A lone tyrosine stands among the mostly greasy helical residues that form this site on GrpE from Litorivicinus lipolyticus. Facing it is a 66-residue minibinder made of two helices.

Target sequence: MSDEHAPEPNDIDQNAEQAGEPPENADDAGDTGDTQALLEQIQQLKDTQLRLAAESQNVRRRAEADVEKARKFGAEKLVREMLPVADSFERALEAARVMEGFDSAMLEGIEATFELYTQALAKNGLTPINPVDELFDPARHQAISMVPAPVPANTVVDVVQTGYALNDRVLRAAMVVVSQGAPSVDDSV

Starting binder: SRRRSEREVRREILEEFLKIIEKFRELIKDILENLPDDNPASRRKLEELLEEIEEQKEEIAEAAKS

Folding the sequences together gives this model.
Amino acid sequence: MSDEHAPEPNDIDQNAEQAGEPPENADDAGDTGDTQALLEQIQQLKDTQLRLAAESQNVRRRAEADVEKARKFGAEKLVREMLPVADSFERALEAARVMEGFDSAMLEGIEATFELYTQALAKNGLTPINPVDELFDPARHQAISMVPAPVPANTVVDVVQTGYALNDRVLRAAMVVVSQGAPSVDDSV
Amino acid sequence: SRRRSEREVRREILEEFLKIIEKFRELIKDILENLPDDNPASRRKLEELLEEIEEQKEEIAEAAKS
Repeated sequence: MSDEHAPEPNDIDQNAEQAGEPPENADDAGDTGDTQALLEQIQQLKDTQLRLAAESQNVRRRAEADVEKARKFGAEKLVREMLPVADSFERALEAARVMEGFDSAMLEGIEATFELYTQALAKNGLTPINPVDELFDPARHQAISMVPAPVPANTVVDVVQTGYALNDRVLRAAMVVVSQGAPSVDDSV
Repeated sequence: SRRRSEREVRREILEEFLKIIEKFRELIKDILENLPDDNPASRRKLEELLEEIEEQKEEIAEAAKS
């Protein structure tokens, strides 16, 4: 069952292992425990190395895509000028939803036009960060207040201003309200 | 690199946005023309939005000329 010839490094010195020999250093439980701890540390370092390598590849791939899109669409500054218009769409929708007597066809017209705008943003690598009901993420969200709410603590309960990412790089964090958790008789934490 | 071709693509993209923004402006104007006068706070918000949209459209049109 055990793999007694397993990964022989060319270095016999490591004695991978102890499979057929009496463990001369086994009297020292510290040595056996130290070997087990070192093997666990090696595994953790390998896992970390794999995660870092994967993240490095993702960062490089995203950087290459960002450079290509910037060359195709101009400077990031120009793309940022599209965000205030998206904010104006959202303000119009909010106002229309609370108006009495507002025709549903008018709301649908604004919604359809905003969908066209959102599709144009996406064709240019801009995607919204609108994390309602998601966990707060400080890399992508900025909390402007925290309130008691009937959802778990650190859940985003409202998005006051939609954020935007250019290909996964955050251009503008979402401005959010975050739950403190349900109110209780001792909600002093 | 051929920045001229990138400028042409950028101009076409900006013009697509300008068309959508103009459609948005027309929708807001139509809503204001048909809105009853019984919600002056919402009417004022829409009027402010219309002014902002017109400024945003001018800024984008100016950028598209360069």

All structures and outcomes here are model predictions, untested by experiment. Each variant is compared with the baseline, the best design so far, and every edit is in the binder.

## Position 42

What happens to predicted binding when the binder carries S42L?

Ser42, in the binder's second helix, rests against target Met99. Binding is expected to deteriorate sharply, so the edit is dropped. The model cannot place the variant reliably; leucine may be too bulky beside this target loop.

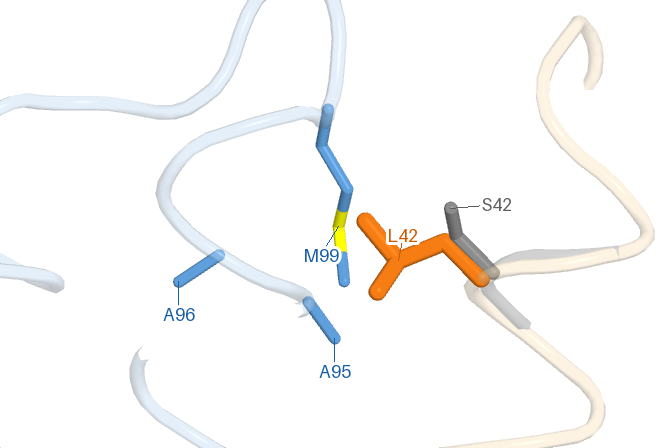
S42L overlaid on the baseline pose near Ala95, Ala96 and Met99, with the old side chain gray, the new one orange and target residues blue. These views use one predicted model apiece and draw its polar contacts as dashes; the text goes by what most predictions agree on, which may be fewer bonds.

## Positions 3 and 17

Does R3E/F17H gain or lose affinity?

In the first helix, Arg3 has no lasting target contact, while Phe17 nestles among target Met82, Tyr117, Ala120 and Leu121. The variant loses predicted affinity and is set aside. Its placement is uncertain. Polar histidine probably suits that greasy pocket poorly, though R3E may contribute.

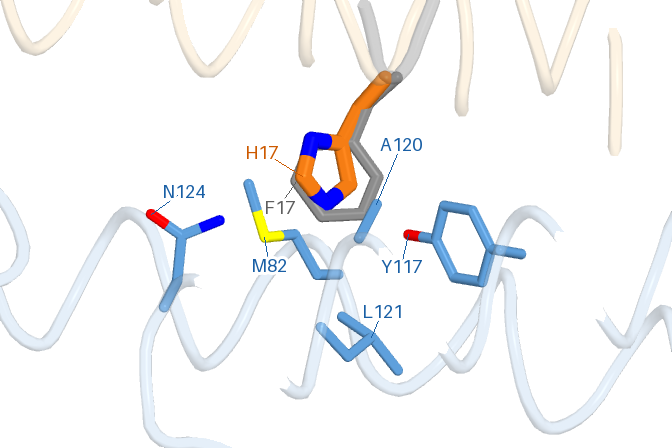
F17H with target Met82, Tyr117, Ala120, Leu121 and Asn124.

## Positions 16 and 23

Is E16F/K23A a stronger binder?

Binder Glu16 forms a salt bridge with target Lys123, and binder Lys23 leans on target Thr113. No, it is predicted to be far weaker and is discarded. No dependable complex emerges. Phenylalanine cannot pair charges and alanine has little reach, so either edit could be responsible.

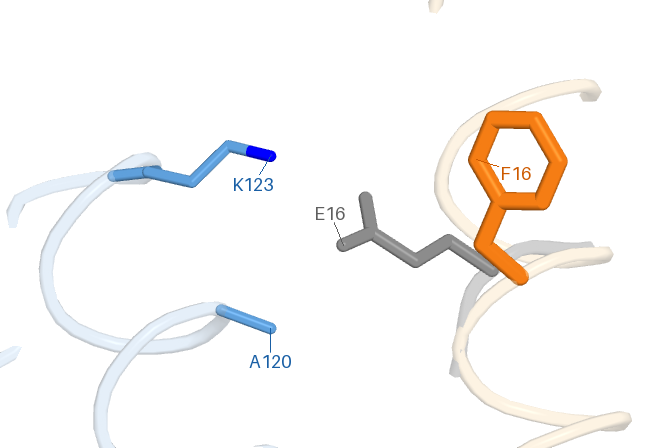
E16F overlaid on the baseline pose beside target Ala120 and Lys123.

## Positions 20 and 56

Can I20L/Q56S out-bind the baseline?

Ile20 touches target Leu116 and Tyr117. Gln56, in the second helix, lies on target Pro84 and Val85 and hydrogen-bonds to Ser88 and the Pro84 backbone. No, the prediction falls far short, and the baseline stays. The pose is unresolved. Serine is probably too short for glutamine's bonds, but leucine's share is unknown.

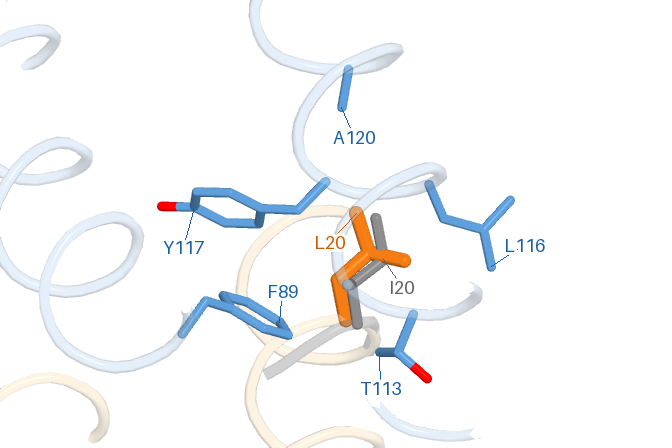
I20L overlaid on the baseline pose near target Thr113, Leu116 and Tyr117.

## Positions 20 and 63

How does binding respond to I20P/A63V?

Ile20 sits against target Leu116 and Tyr117, while Ala63, late in the second helix, only grazes target Leu78 and Glu81. Predicted binding improves greatly, and this becomes the baseline.

Pro20 keeps the Tyr117 contact, and Val63 settles against target Lys77, Leu78 and Glu81. Elsewhere, binder Ile13 shifts from target Asn124 to Val79, and binder Glu52 gains a hydrogen bond to target Ser88. Valine plausibly fills spare room, and proline, which often bends helices, may reseat the first helix. Neither can be credited alone.

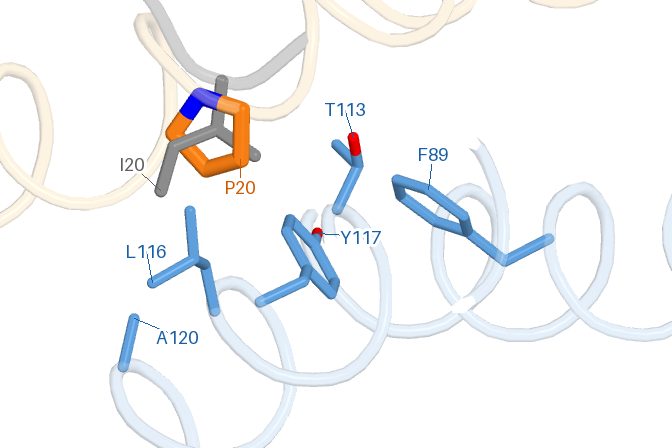
I20P near target Thr113, Leu116 and Tyr117.

## Positions 14 and 63

Is affinity gained or lost with L14K/V63T?

Leu14 packs against target Leu78, and Val63 against Lys77, Leu78 and Glu81. Computed affinity is lost, so neither edit stays. Lys14 merely brushes Leu78, whereas Thr63 keeps valine's partners and adds a hydrogen bond to Glu81. That bond apparently cannot repay the loss of greasy cover around Leu78.

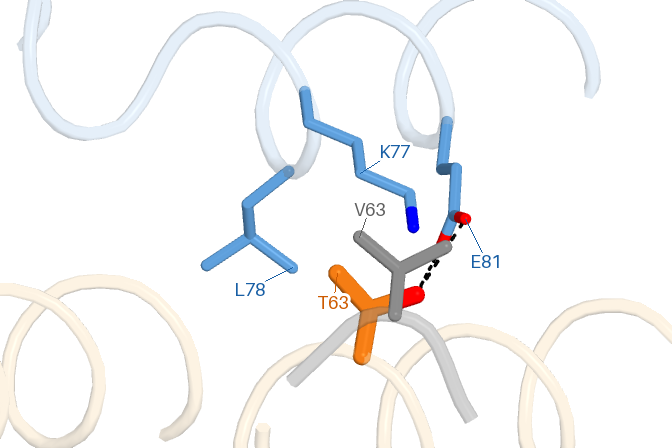
V63T with target Lys77, Leu78 and Glu81.

## Positions 4 and 21

Does R4H/I21V make a stronger binder?

Arg4 makes a backbone hydrogen bond with target Arg71, and Ile21 touches target Val85 and Tyr117. No, it is modelled as weaker and is rejected. His4 has no stable contact, Val21 no longer reaches Val85, and binder Arg10 and Leu14 let go of target Leu78. Either edit might loosen the first helix.

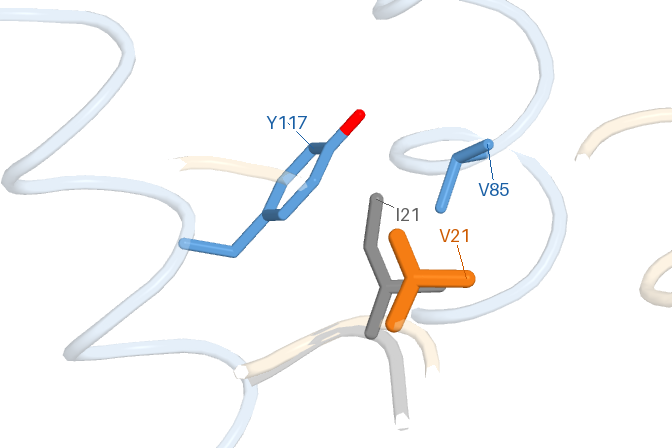
I21V with target Val85 and Tyr117.

## Position 9

Can V9I beat the baseline?

Val9, early in the first helix, just skims target Ala75. Yes, it can in the prediction, and the edit is kept. Ile9 lightly touches target Arg71 as well as Ala75. The extra carbon may improve the fit at this edge, though such faint contacts explain little.

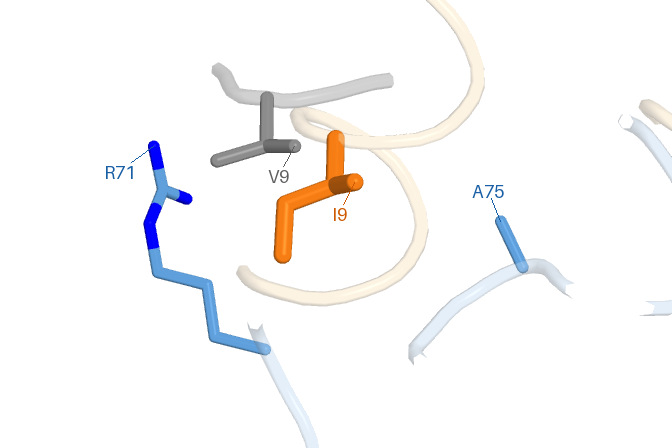
V9I with target Arg71 and Ala75.

## Positions 56 and 59

What does Q56R/E59R do to binding?

Gln56 hydrogen-bonds to target Pro84 and Ser88, while Glu59 sits near target Glu81, negative against negative. Binding probably deteriorates, according to the model, and the baseline holds. Arg59 forms a salt bridge with Glu81, but Arg56 lies on Pro84 and Val85 without glutamine's hydrogen bonds. Their loss likely outweighs the new charge pair.

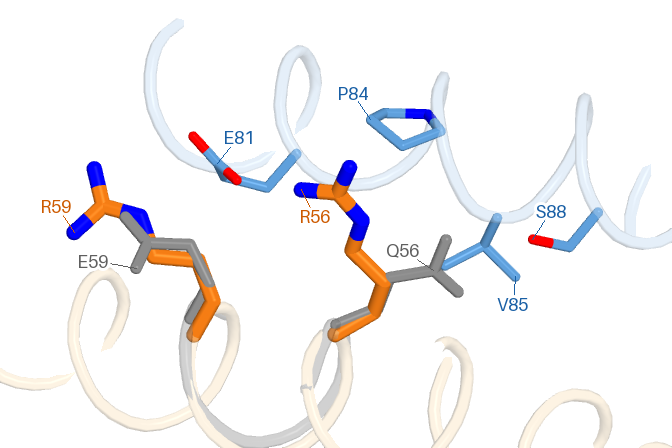
Q56R/E59R with target Glu81, Pro84, Val85 and Ser88.

## Position 24

Does F24W gain affinity or lose it?

Phe24, in the first helix, fits against target Ser88, Phe89 and Ala92. It loses a great deal of predicted affinity, so phenylalanine stays. Trp24 keeps Phe89 and Ala92 and reaches Ile110, but both it and binder Leu49 lose Ser88. The larger ring probably disturbs a snug fit.

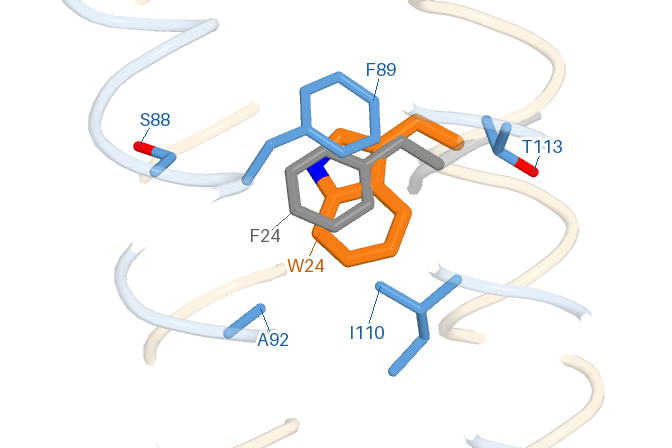
F24W with target Ser88, Phe89, Ala92, Ile110 and Thr113.

## Positions 17 and 52

Is F17V/E52D the stronger binder?

Phe17 now touches target Met82, Tyr117, Ala120, Leu121 and Asn124. Glu52 pairs with target Arg91 and hydrogen-bonds to Ser88. No, it is expected to be weaker and is not kept. Val17 reaches only Met82 and Tyr117, and Asp52 keeps the salt bridge but loses Ser88. An underfilled pocket is a likely cause, though both side chains shrink.

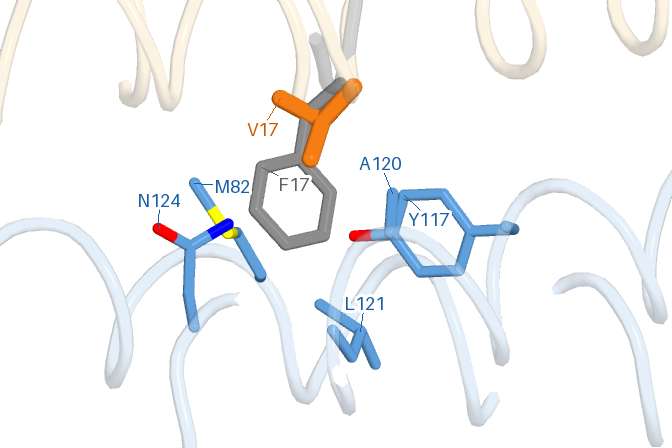
F17V with target Met82, Tyr117, Ala120, Leu121 and Asn124.

## Position 17

Can F17I outdo the baseline?

Phe17 spans the target pocket from Met82 to Asn124. No, predicted binding falls far short, and the edit is dropped. The model finds no trustworthy pose. Greasiness alone seems insufficient, suggesting that the flat ring matters. Why the variant with smaller valine suffers less is unexplained.

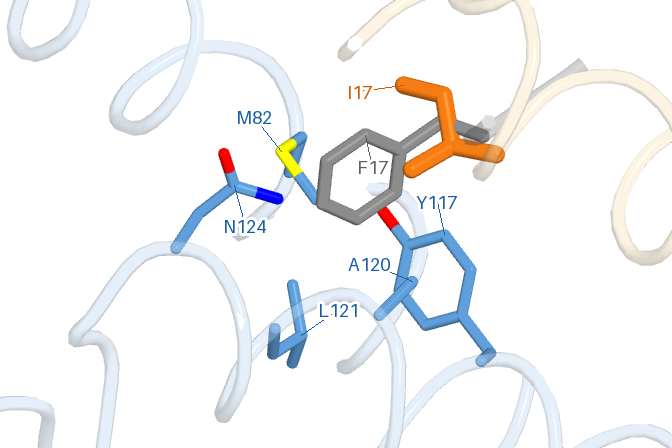
F17I with target Met82, Tyr117, Ala120, Leu121 and Asn124.

## Positions 26 and 59

What becomes of binding with E26K/E59R?

Glu26, in the first helix, has no regular target partner, and Glu59 faces the like charge of target Glu81. Predicted binding improves, and both edits join the baseline. Lys26 also stays clear, while Arg59 rests on Glu81 in a salt bridge. Turning repulsion into attraction likely helps, though E26K shifts the overall charge too. The result also points to Q56R as the earlier liability.

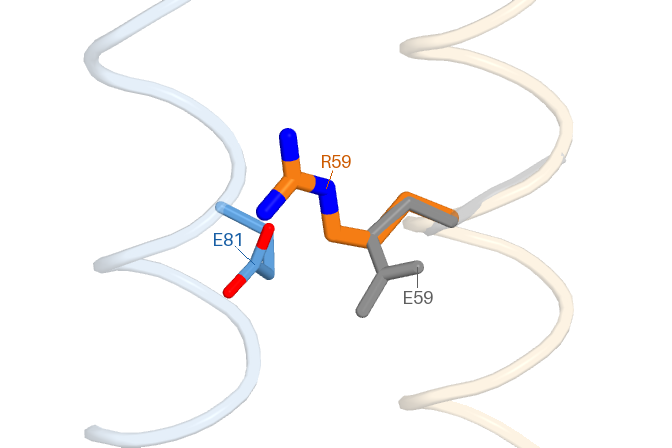
E59R with target Glu81.

## Positions 17 and 59

Does affinity rise or fall with F17L/R59F?

Phe17 fills the pocket beside target Tyr117, and Arg59 pairs with target Glu81. Computed affinity falls steeply, and the variant is discarded. It cannot be placed with confidence. Losing the ring at 17, the charge at 59, or both could explain this.

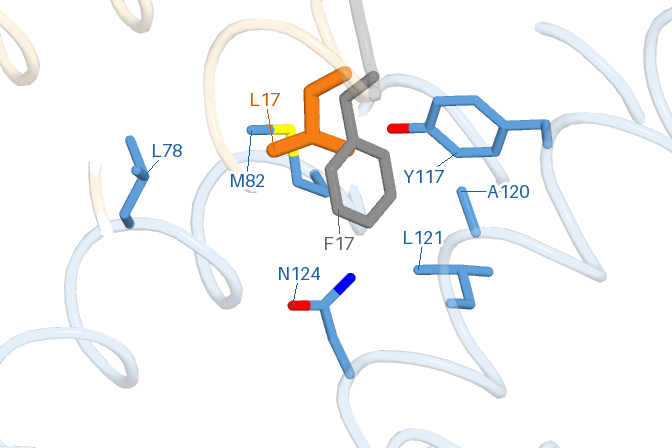
F17L overlaid on the baseline pose near target Met82, Tyr117, Ala120 and Leu121.

## Positions 3 and 52

Does R3K/E52D bind more strongly?

Arg3 has no settled partner, while Glu52 engages target Ser88 and Arg91. No, it is predicted to bind about as well, so the baseline is unchanged. Lys3 remains free, and Asp52 keeps only the Arg91 salt bridge. The Ser88 bond looks dispensable, which suggests that valine drove the loss in F17V/E52D.

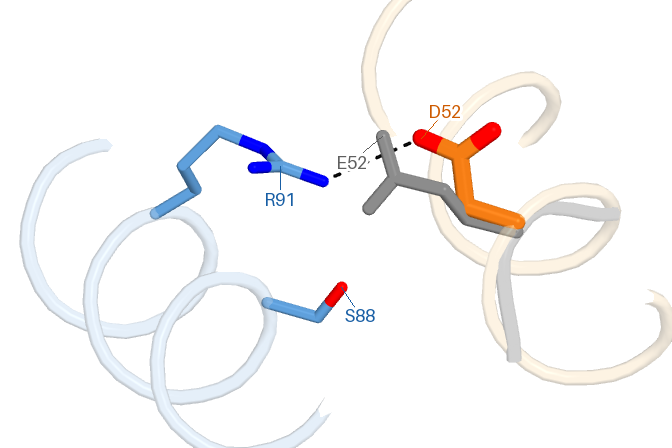
E52D with target Ser88 and Arg91.

## Positions 3 and 31

Can R3K/I31T out-bind the baseline?

Arg3 makes no consistent contact, and Ile31, late in the first helix, touches target Phe102, Met106 and Ile110. No, the prediction is roughly a tie, and neither edit is adopted. Lys3 stays unengaged, and Thr31 keeps only Phe102. Binder Phe24 picks up target Ile110 and binder Lys45 meets target Ala95, perhaps compensating.

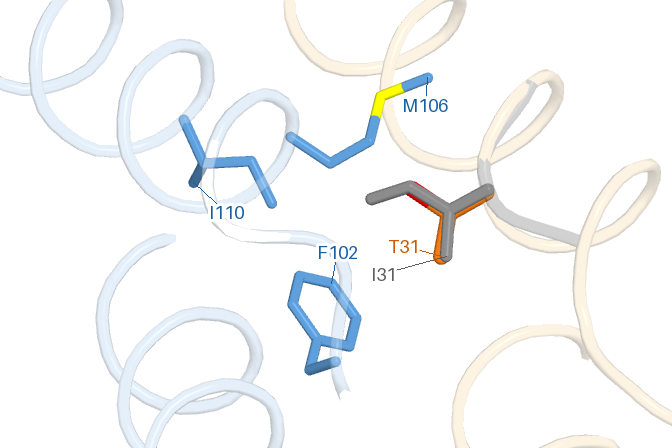
I31T with target Phe102, Met106 and Ile110.

## Positions 59 and 64

What happens to binding with R59V/A64L?

Arg59 is salt-bridged to target Glu81, and Ala64 hardly reaches target Leu78. Modelled binding deteriorates greatly, so both edits are dropped. Val59 touches Glu81 without pairing charges, Leu64 finds no stable contact, and binder Val63 loses target Lys77. The missing salt bridge probably hurts, and leucine may unsettle the helix end.

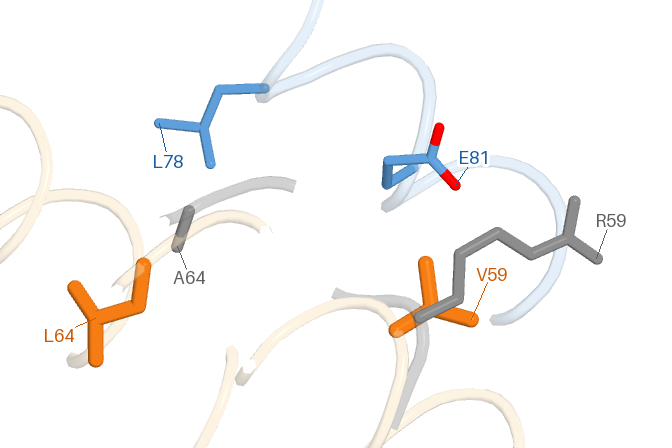
R59V/A64L with target Leu78 and Glu81.

## What this target wants

The best design overall carries V9I/I20P/E26K/E59R/A63V. It has a confidently modelled interface and is predicted to bind far better than the start.

Final binder: SRRRSEREIRREILEEFLKPIEKFRKLIKDILENLPDDNPASRRKLEELLEEIEEQKERIAEVAKS

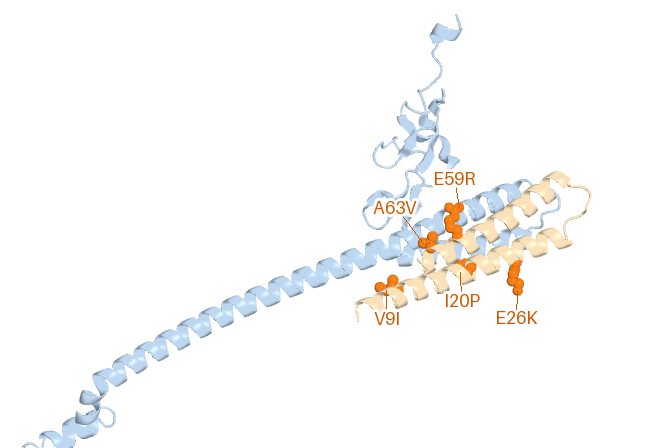
The final complex, with the target pale blue, the binder pale orange and side chains that differ from the start as orange spheres.

The predictions favor a hydrophobic core of well-fitted shapes: binder Phe17 among target Met82, Tyr117, Ala120 and Leu121, binder Ile21 on target Val85 and Tyr117, and binder Phe24 against target Phe89 and Ala92. They also favor Ile9 near target Arg71, and Pro20 at target Tyr117 together with Val63 at target Leu78.

Around this core, the favored designs match charges, with binder Glu16 at target Lys123, an acid at 52 facing target Arg91, and binder Arg59 at target Glu81. They keep Gln56 for its hydrogen bonds to target Pro84 and Ser88. Positions 3 and 31 appear more forgiving.

The predictions argue against replacing Phe17, enlarging Phe24 or Ser42, and, less certainly because those edits come in pairs, against replacing Gln56, removing the positive charge at 59 or putting polar side chains beside target Leu78.